# Tuning a nanobody against a bacterial STAS/SEC14 domain-containing protein

Target, a bacterial STAS/SEC14 domain-containing protein: MTIHKLSFGEITILKPNLAEVIIGSHIEMDLQMVSEYHEFLLTHLDHPFNLLINKIHQYSYTFEAQQHLGTLPQINSMAVVAYNSVTENSTNSLIAIPRAMPWNIQLFKERKTALDWLESIAL

Starting nanobody, numbered sequentially rather than by an antibody scheme: QVQLQESGGGLVQAGGSLRLSCTYSGQISRIYGIGWFRQAPGKERETVATIKKLYGITQYADAVKGRFTISRDNAKDTVYLEMNSLKPEDTAVYYCASMLFRGSRIEYTNWGQGTQVTVSS

Structure prediction before any mutation:
Amino acid sequence: MTIHKLSFGEITILKPNLAEVIIGSHIEMDLQMVSEYHEFLLTHLDHPFNLLINKIHQYSYTFEAQQHLGTLPQINSMAVVAYNSVTENSTNSLIAIPRAMPWNIQLFKERKTALDWLESIAL
Amino acid sequence: QVQLQESGGGLVQAGGSLRLSCTYSGQISRIYGIGWFRQAPGKERETVATIKKLYGITQYADAVKGRFTISRDNAKDTVYLEMNSLKPEDTAVYYCASMLFRGSRIEYTNWGQGTQVTVSS
């Protein structure tokens, strides 16, 4: 497994259709970083794919980034691992943004249970 | 694959304007973006401006900020470089190329043939 370091953090390809995403501490994700993130996923994963979003660090988004984050139709499901209530609340705020295509997204407190859920999903 | 072809170069006086076109064809599903580059005689090729495939994200070299505009028309499969307030130092062969990831690094590939821009004083 290769850890890919990008401007906003790191992505690990766990399977051909599964990646783990760790955004860096105090990163403010802007639309340029979202573009880099999404194009990296499209290039390196089989489509459709699942994401393990492991929120080890605290980070933020610009307004524009929030509107485009996770909107790729090639994303099947997202498991978000949140280790505290601040991260849970910020993630719930992102989930609450109205979108044309609803997310198949679920919050978890532990990485293992998030992975188990993603692996139970047929692609 | 992706094929790129430049057009629109020519001779123009300082202060003038040109619009370059980069027409693309083939499979663009895996590219990150398209960029305009230039190479003056005896110099290394340098980035002028880029436009990402997603969300219309643009970036410019400092030397061209405020004077050049990159844009894309998906209906015409064309990326434009609109060059205003041209200076003699803008004289170069202009190329377009596709941008794609190789691992975590950006690679420039599928270079067009180039189009000459000459700015006279």

All structures and binding effects described here are computed by a model, not measured.

## 1. I57L

What does I57L do in the binder's CDR2?

It is predicted to be roughly neutral, so the starting design stays. Leucine, like its isomer isoleucine, rests against target L31 and Q32, suggesting that either hydrophobic shape fits. Binder Q59 loses its hydrogen bond to target Q32 at little apparent cost.

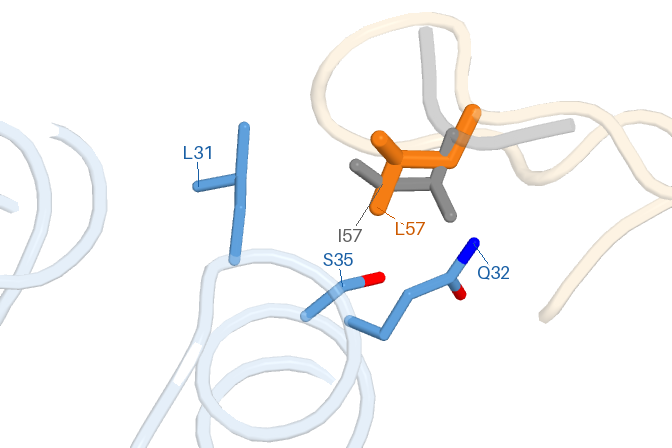
I57L beside target L31, Q32 and S35, with the old side chain gray, the new one orange and target residues blue. Throughout, dashed lines are the polar contacts of just the one model drawn; some don't hold up in repeat predictions, and the text doesn't count them.

## 2. K52I and I106L

How does the binder fare with K52I in CDR2 and I106L in CDR3?

Predicted affinity rises, and both mutations are carried forward. Binder L106 lies against target E36, whereas I106 has no lasting contact. Position 52 only grazes target S35 before and after, but binder Y32 and L54 now pack against that serine, Y32 adding a hydrogen bond. A closer fit to this helix may explain the gain, though neither mutation is tested alone.

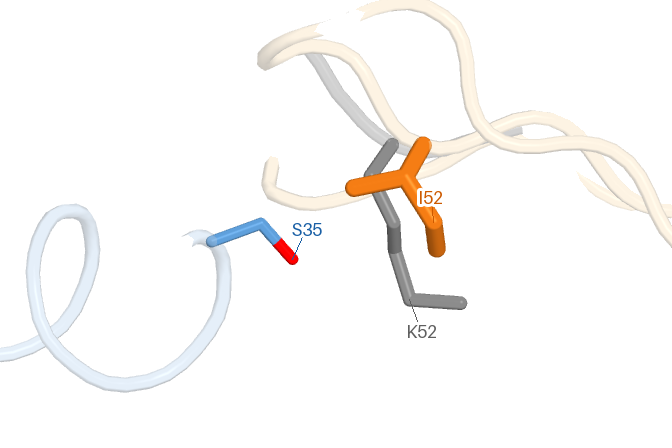
K52I beside target S35.

## 3. I52H and L106I

What follows from I52H and L106I at the same binder positions?

Predicted affinity falls sharply, and the variant is dropped. It cannot be placed reliably on the target, so its contacts are unknown. Because the starting design accommodates I106, the more polar histidine ring near target S35 is the likelier cause, but the pair does not isolate it.

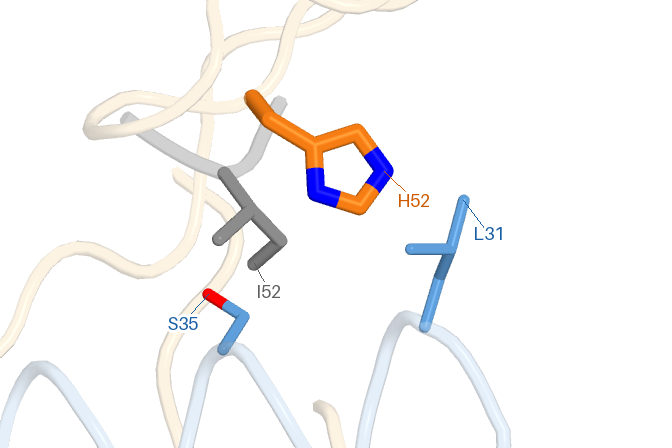
I52H with target L31 and S35.

## 4. F101M

What is the effect of F101M in the binder's CDR3?

It is computed to be strongly unfavorable, so F101 stays. The phenyl ring touches target L6, E36, E39, F40 and H44, while methionine loses L6 and E36. Binder K53 also loses its salt bridge to target E39, and binder L54 its packing against target H38 and E39. A new hydrogen bond from binder S104 to the backbone of target K5 does not compensate. This patch seems to need a broad, rigid ring.

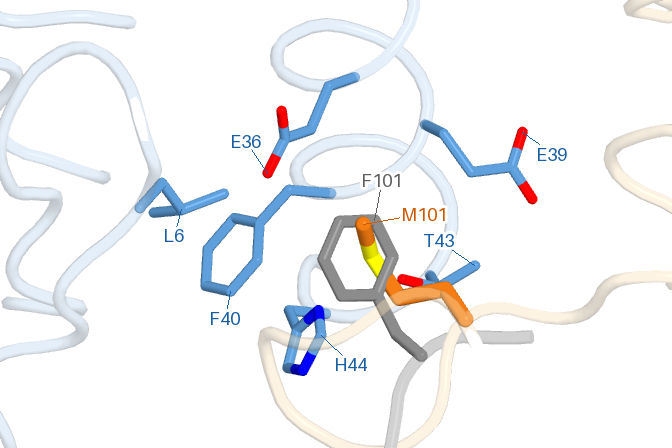
F101M among target L6, E36, E39, F40 and H44.

## 5. S104G

How does S104G, further along CDR3, affect the binder?

Predicted affinity is much lower, and serine is retained. Binder S104 touches target H4 and hydrogen-bonds to it, whereas the glycine variant has no dependable bound structure. Losing the hydroxyl, loosening the loop, or both could be responsible.

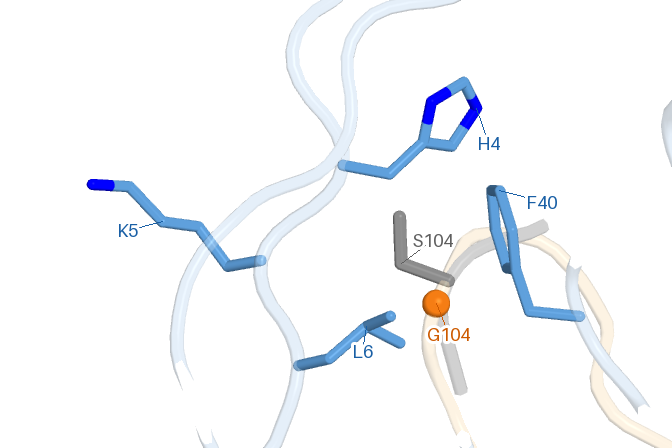
S104G near target H4, K5, L6 and F40.

## 6. I31V and Y32W

What happens with I31V and Y32W in the binder's CDR1?

The predicted effect is strongly negative, and neither is kept. Position 31 only brushes target E39 either way. Tryptophan preserves tyrosine's packing against target S35, E36 and E39, but its hydrogen bond goes to the S35 backbone. The larger ring may fit less well, although such similar contacts do not explain so large a drop.

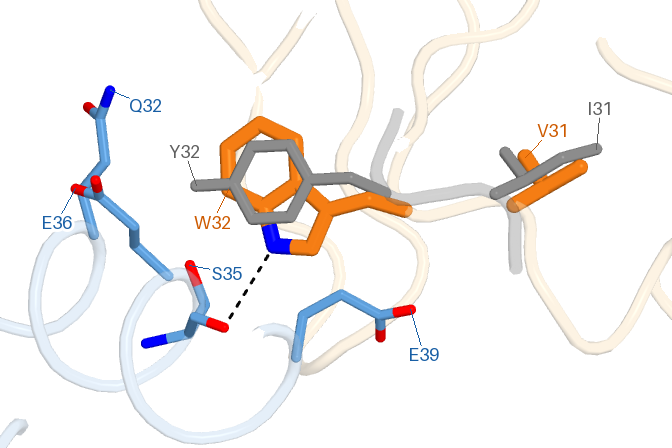
Y32W and I31V with target Q32, S35, E36 and E39.

## 7. Y32F and Y55R

How does the binder respond to Y32F in CDR1 and Y55R in CDR2?

The pair is predicted to be highly deleterious and is discarded, with no trustworthy placement on the target. Phenylalanine lacks the hydroxyl that lets binder Y32 bond to target S35. Binder Y55 lies against target L31, S35 and H68 and hydrogen-bonds to target H38, a setting that may not suit flexible, charged arginine. Either mutation could be at fault.

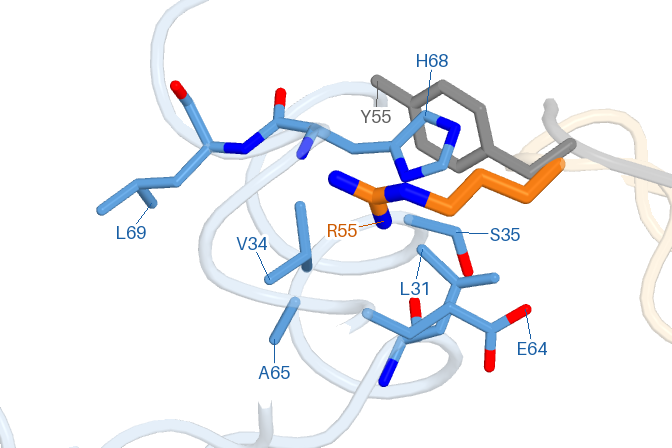
Y55R, overlaid on the earlier design's pose, near target L31, V34, S35 and H68.

## 8. Y55F and Q59Y

What do Y55F and Q59Y do in the binder's CDR2?

Predicted affinity falls steeply, so both are set aside, and the variant's contacts are uncertain. Y55F removes the hydroxyl that bonds to target H38, while Q59Y puts a bulky ring where glutamine bonds to target Q32. Both polar links may matter, but their contributions cannot be separated.

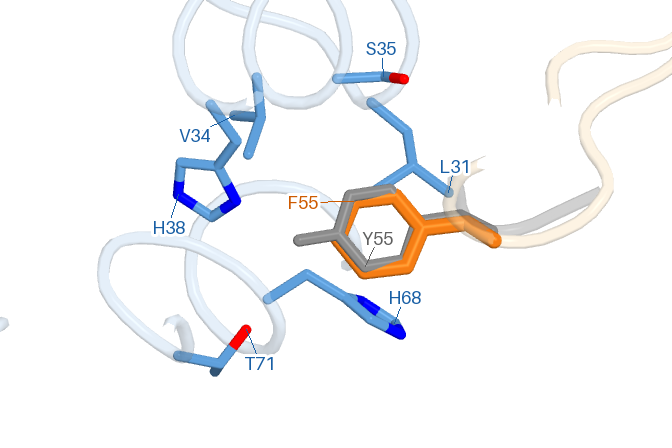
Y55F among target L31, S35, H38 and H68.

## 9. S29P and Q59H

What comes of S29P in the binder's CDR1 together with Q59H in CDR2?

Predicted affinity is higher, making this the best design so far. Binder H59 keeps the hydrogen bond to target Q32, while proline gives up serine's faint contact with target E39. Next to the proline, binder R30 takes over from K53 as the salt-bridge partner of target E39 and also reaches target L42. Binder I52 now meets target Q32. Proline may stiffen CDR1 in a shape that presents R30, though neither mutation can be credited alone.

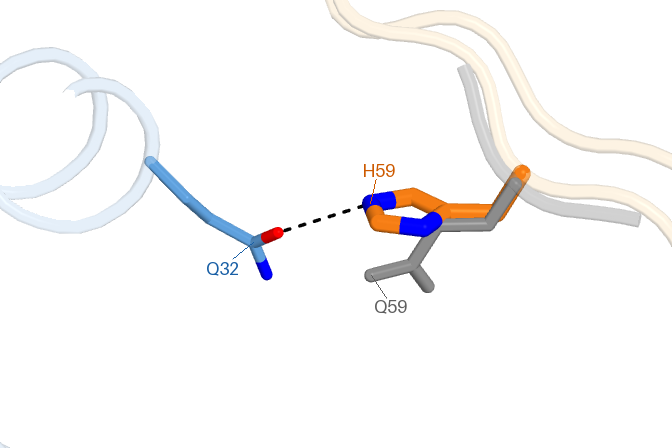
Q59H beside target Q32.

## 10. Y32R and I52N

How do Y32R in CDR1 and I52N in CDR2 change the binder's prospects?

They are computed to be very unfavorable and are not adopted. Arginine forms a salt bridge with target E39 and a hydrogen bond with T43, but gives up tyrosine's contacts with target S35 and E36. Asparagine trades packing against target Q32 for a hydrogen bond to S35. Meanwhile, binder R30 loses target E39 and L42, perhaps because the arginines compete. New polar contacts apparently do not repay what is displaced.

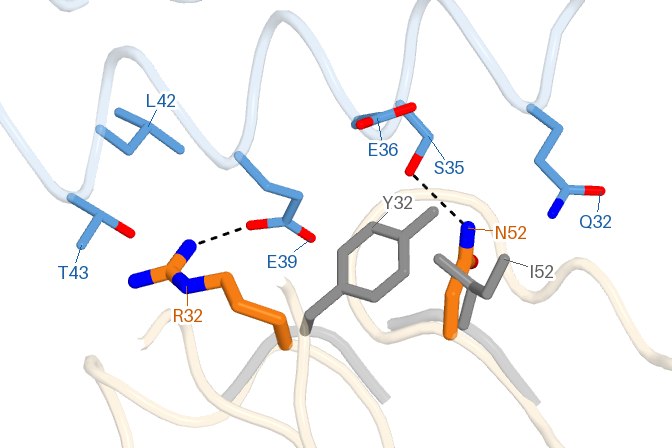
Y32R and I52N with target Q32, S35, E36, E39, L42 and T43.

## 11. S104H

What is the result of S104H in the binder's CDR3?

Predicted affinity is far lower, so S104 remains. No convincing complex emerges for the variant. Histidine can form hydrogen bonds, but its ring may be too large to reproduce serine's close contact with target H4.

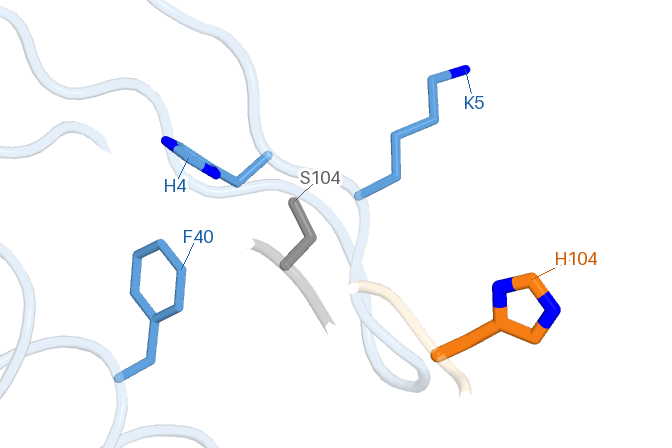
S104H, laid onto the earlier design's pose, near target H4, K5 and F40.

## 12. F101G and L106H

What happens when the binder's CDR3 carries F101G and L106H?

The predicted effect is large and negative, and both are dropped. Glycine removes the ring that covers target L6, E39, F40 and H44, and histidine replaces the leucine resting against target E36. The new binding mode is unresolved. Losing the ring is a plausible cause, given F101M, but L106H may contribute.

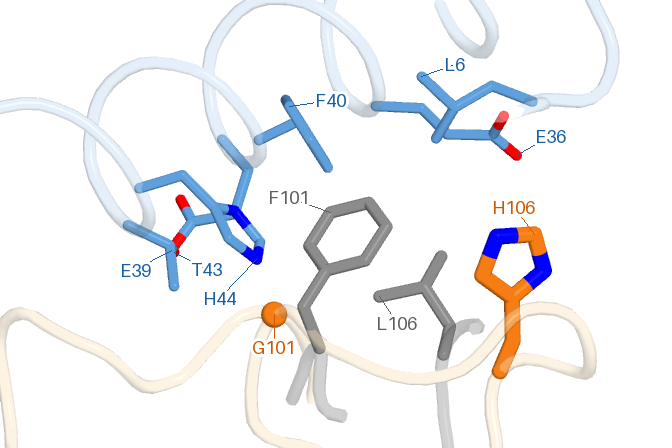
F101G and L106H, overlaid on the earlier design's pose, with target L6, E36, E39, F40 and H44.

## 13. I31V and L54I

How does the binder fare with I31V in CDR1 and L54I in CDR2?

Predicted affinity falls a long way, and the variant, which has no reliable placement, is rejected. Binder I31 hardly reaches target E39, whereas binder L54 fits against target S35, H38 and E39. Branching closer to the backbone may spoil that fit. However, I31V also appears in unfavorable variant 6 and cannot be assumed harmless.

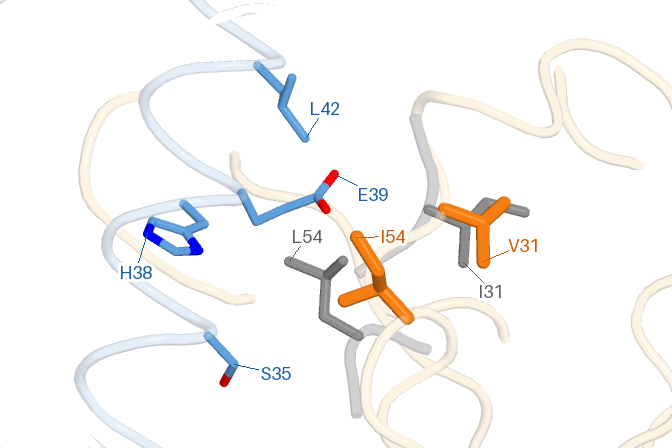
L54I and I31V, superimposed on the earlier design's pose, near target S35, H38, E39 and L42.

## 14. S104K

What does S104K do in the binder's CDR3?

It is predicted to be strongly deleterious and is left behind, with contacts too uncertain to read. Lysine brings length and positive charge to serine's place beside target H4. Taken with glycine and histidine, this suggests that the position needs a side chain that is both small and able to hydrogen-bond.

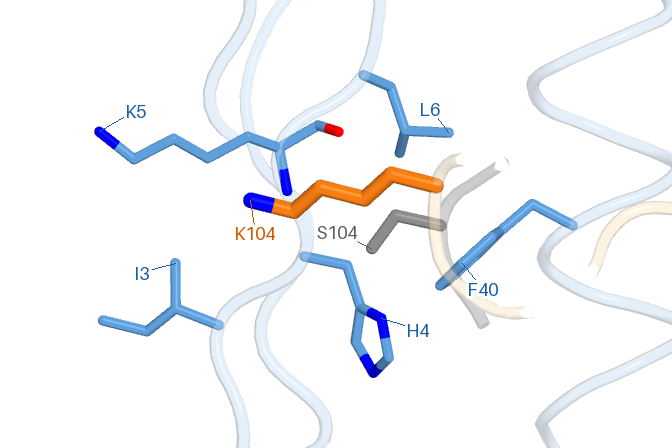
S104K, laid onto the earlier design's pose, with target H4, K5, L6 and F40.

## 15. F101V

How does F101V in CDR3 affect the binder?

It is computed to be highly unfavorable, and phenylalanine is kept. The variant yields no credible bound arrangement. Valine is hydrophobic but probably too short to span target L6, F40 and H44. As with methionine, hydrophobicity alone seems insufficient.

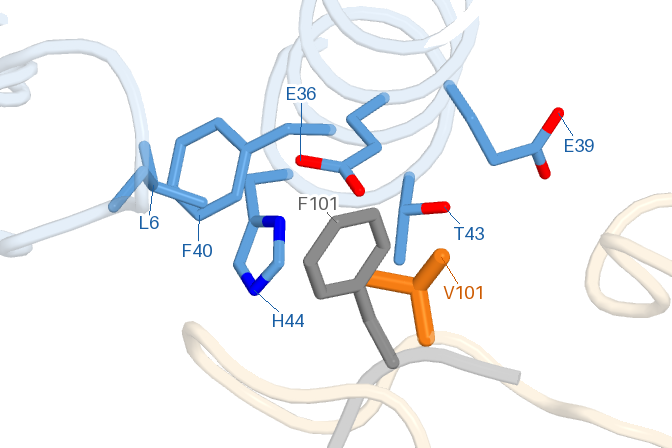
F101V, overlaid on the earlier design's pose, among target L6, E39, F40 and H44.

## 16. L100R

What follows from L100R in the binder's CDR3?

It is predicted to be beneficial, and the variant becomes the best design so far. Neither leucine nor arginine touches the target consistently, so contacts do not explain the gain. Arginine might suit the solvent better or complement acidic target E36 and E39 from a distance, but this is conjecture.

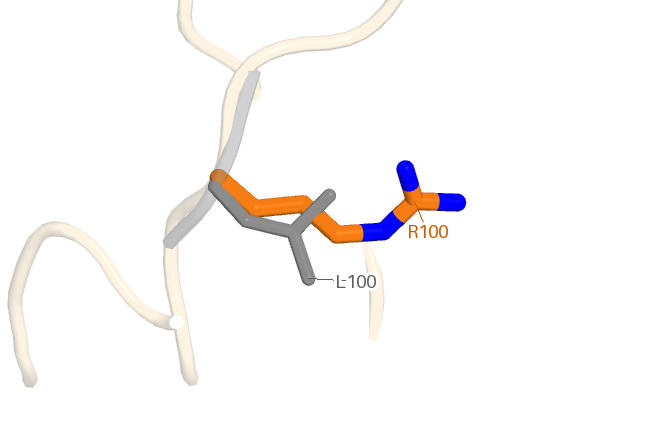
L100R, with no target residue near enough to be drawn.

## 17. Y32F and F101E

What is the effect of Y32F in the binder's CDR1 with F101E in CDR3?

Predicted affinity is much lower, neither mutation is kept, and the variant's position on the target is uncertain. Y32F removes the hydroxyl from a residue that hydrogen-bonds to target Q32 and S35. F101E replaces a ring with a negative charge near target E36 and E39, which may repel it. The pair does not reveal how much each costs.

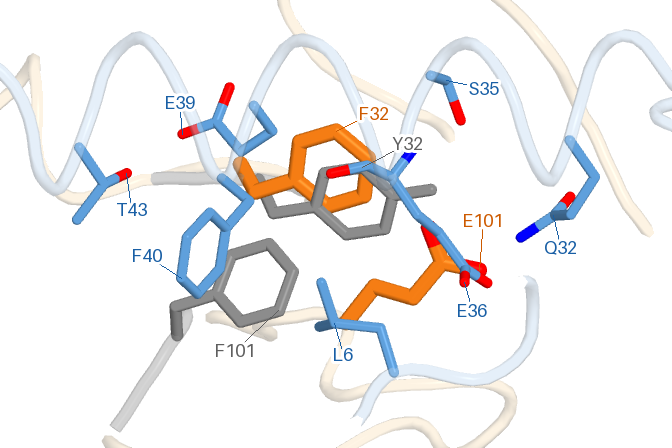
F101E and Y32F, superimposed on the earlier design's pose, with target L6, Q32, S35, E36, E39 and F40.

## What the target wants from a binder

The best design overall carries S29P, K52I, Q59H, L100R and I106L, and its predicted affinity is far higher than the starting design's.

Final sequence: QVQLQESGGGLVQAGGSLRLSCTYSGQIPRIYGIGWFRQAPGKERETVATIIKLYGITHYADAVKGRFTISRDNAKDTVYLEMNSLKPEDTAVYYCASMRFRGSRLEYTNWGQGTQVTVSS

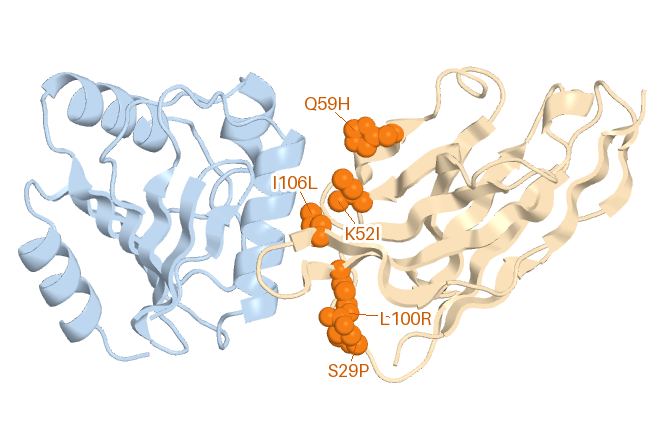
The final complex, with the target pale blue, the binder pale orange and side chains that differ from the start as orange spheres.

The predictions favor aromatic binder residues along the target's helical face. F101 spans target L6, E36, E39, F40 and H44, and has the clearest support from single mutations. Binder Y32 and Y55 combine ring packing with hydrogen bonds, the first to target Q32 and S35 and the second to target H38, though both are changed only alongside other positions.

Around these rings, the predictions favor aliphatic side chains at binder positions 52, 54, 57 and 106, and a hydrogen-bonding residue such as H59 facing target Q32. Binder R30 pairs with target E39, the backbone of binder G103 bonds to target H44, and small, polar S104 meets target H4. Binder P29 and R100 belong to improved variants without steady contacts of their own.

The predictions argue against replacing binder F101 with smaller or nonaromatic residues, removing or enlarging the side chain of S104, and trading established packing for extra polar contacts. Even conservative mutations at binder positions 31, 32, 54 and 55 deserve caution, since every variant that includes one has much lower predicted affinity.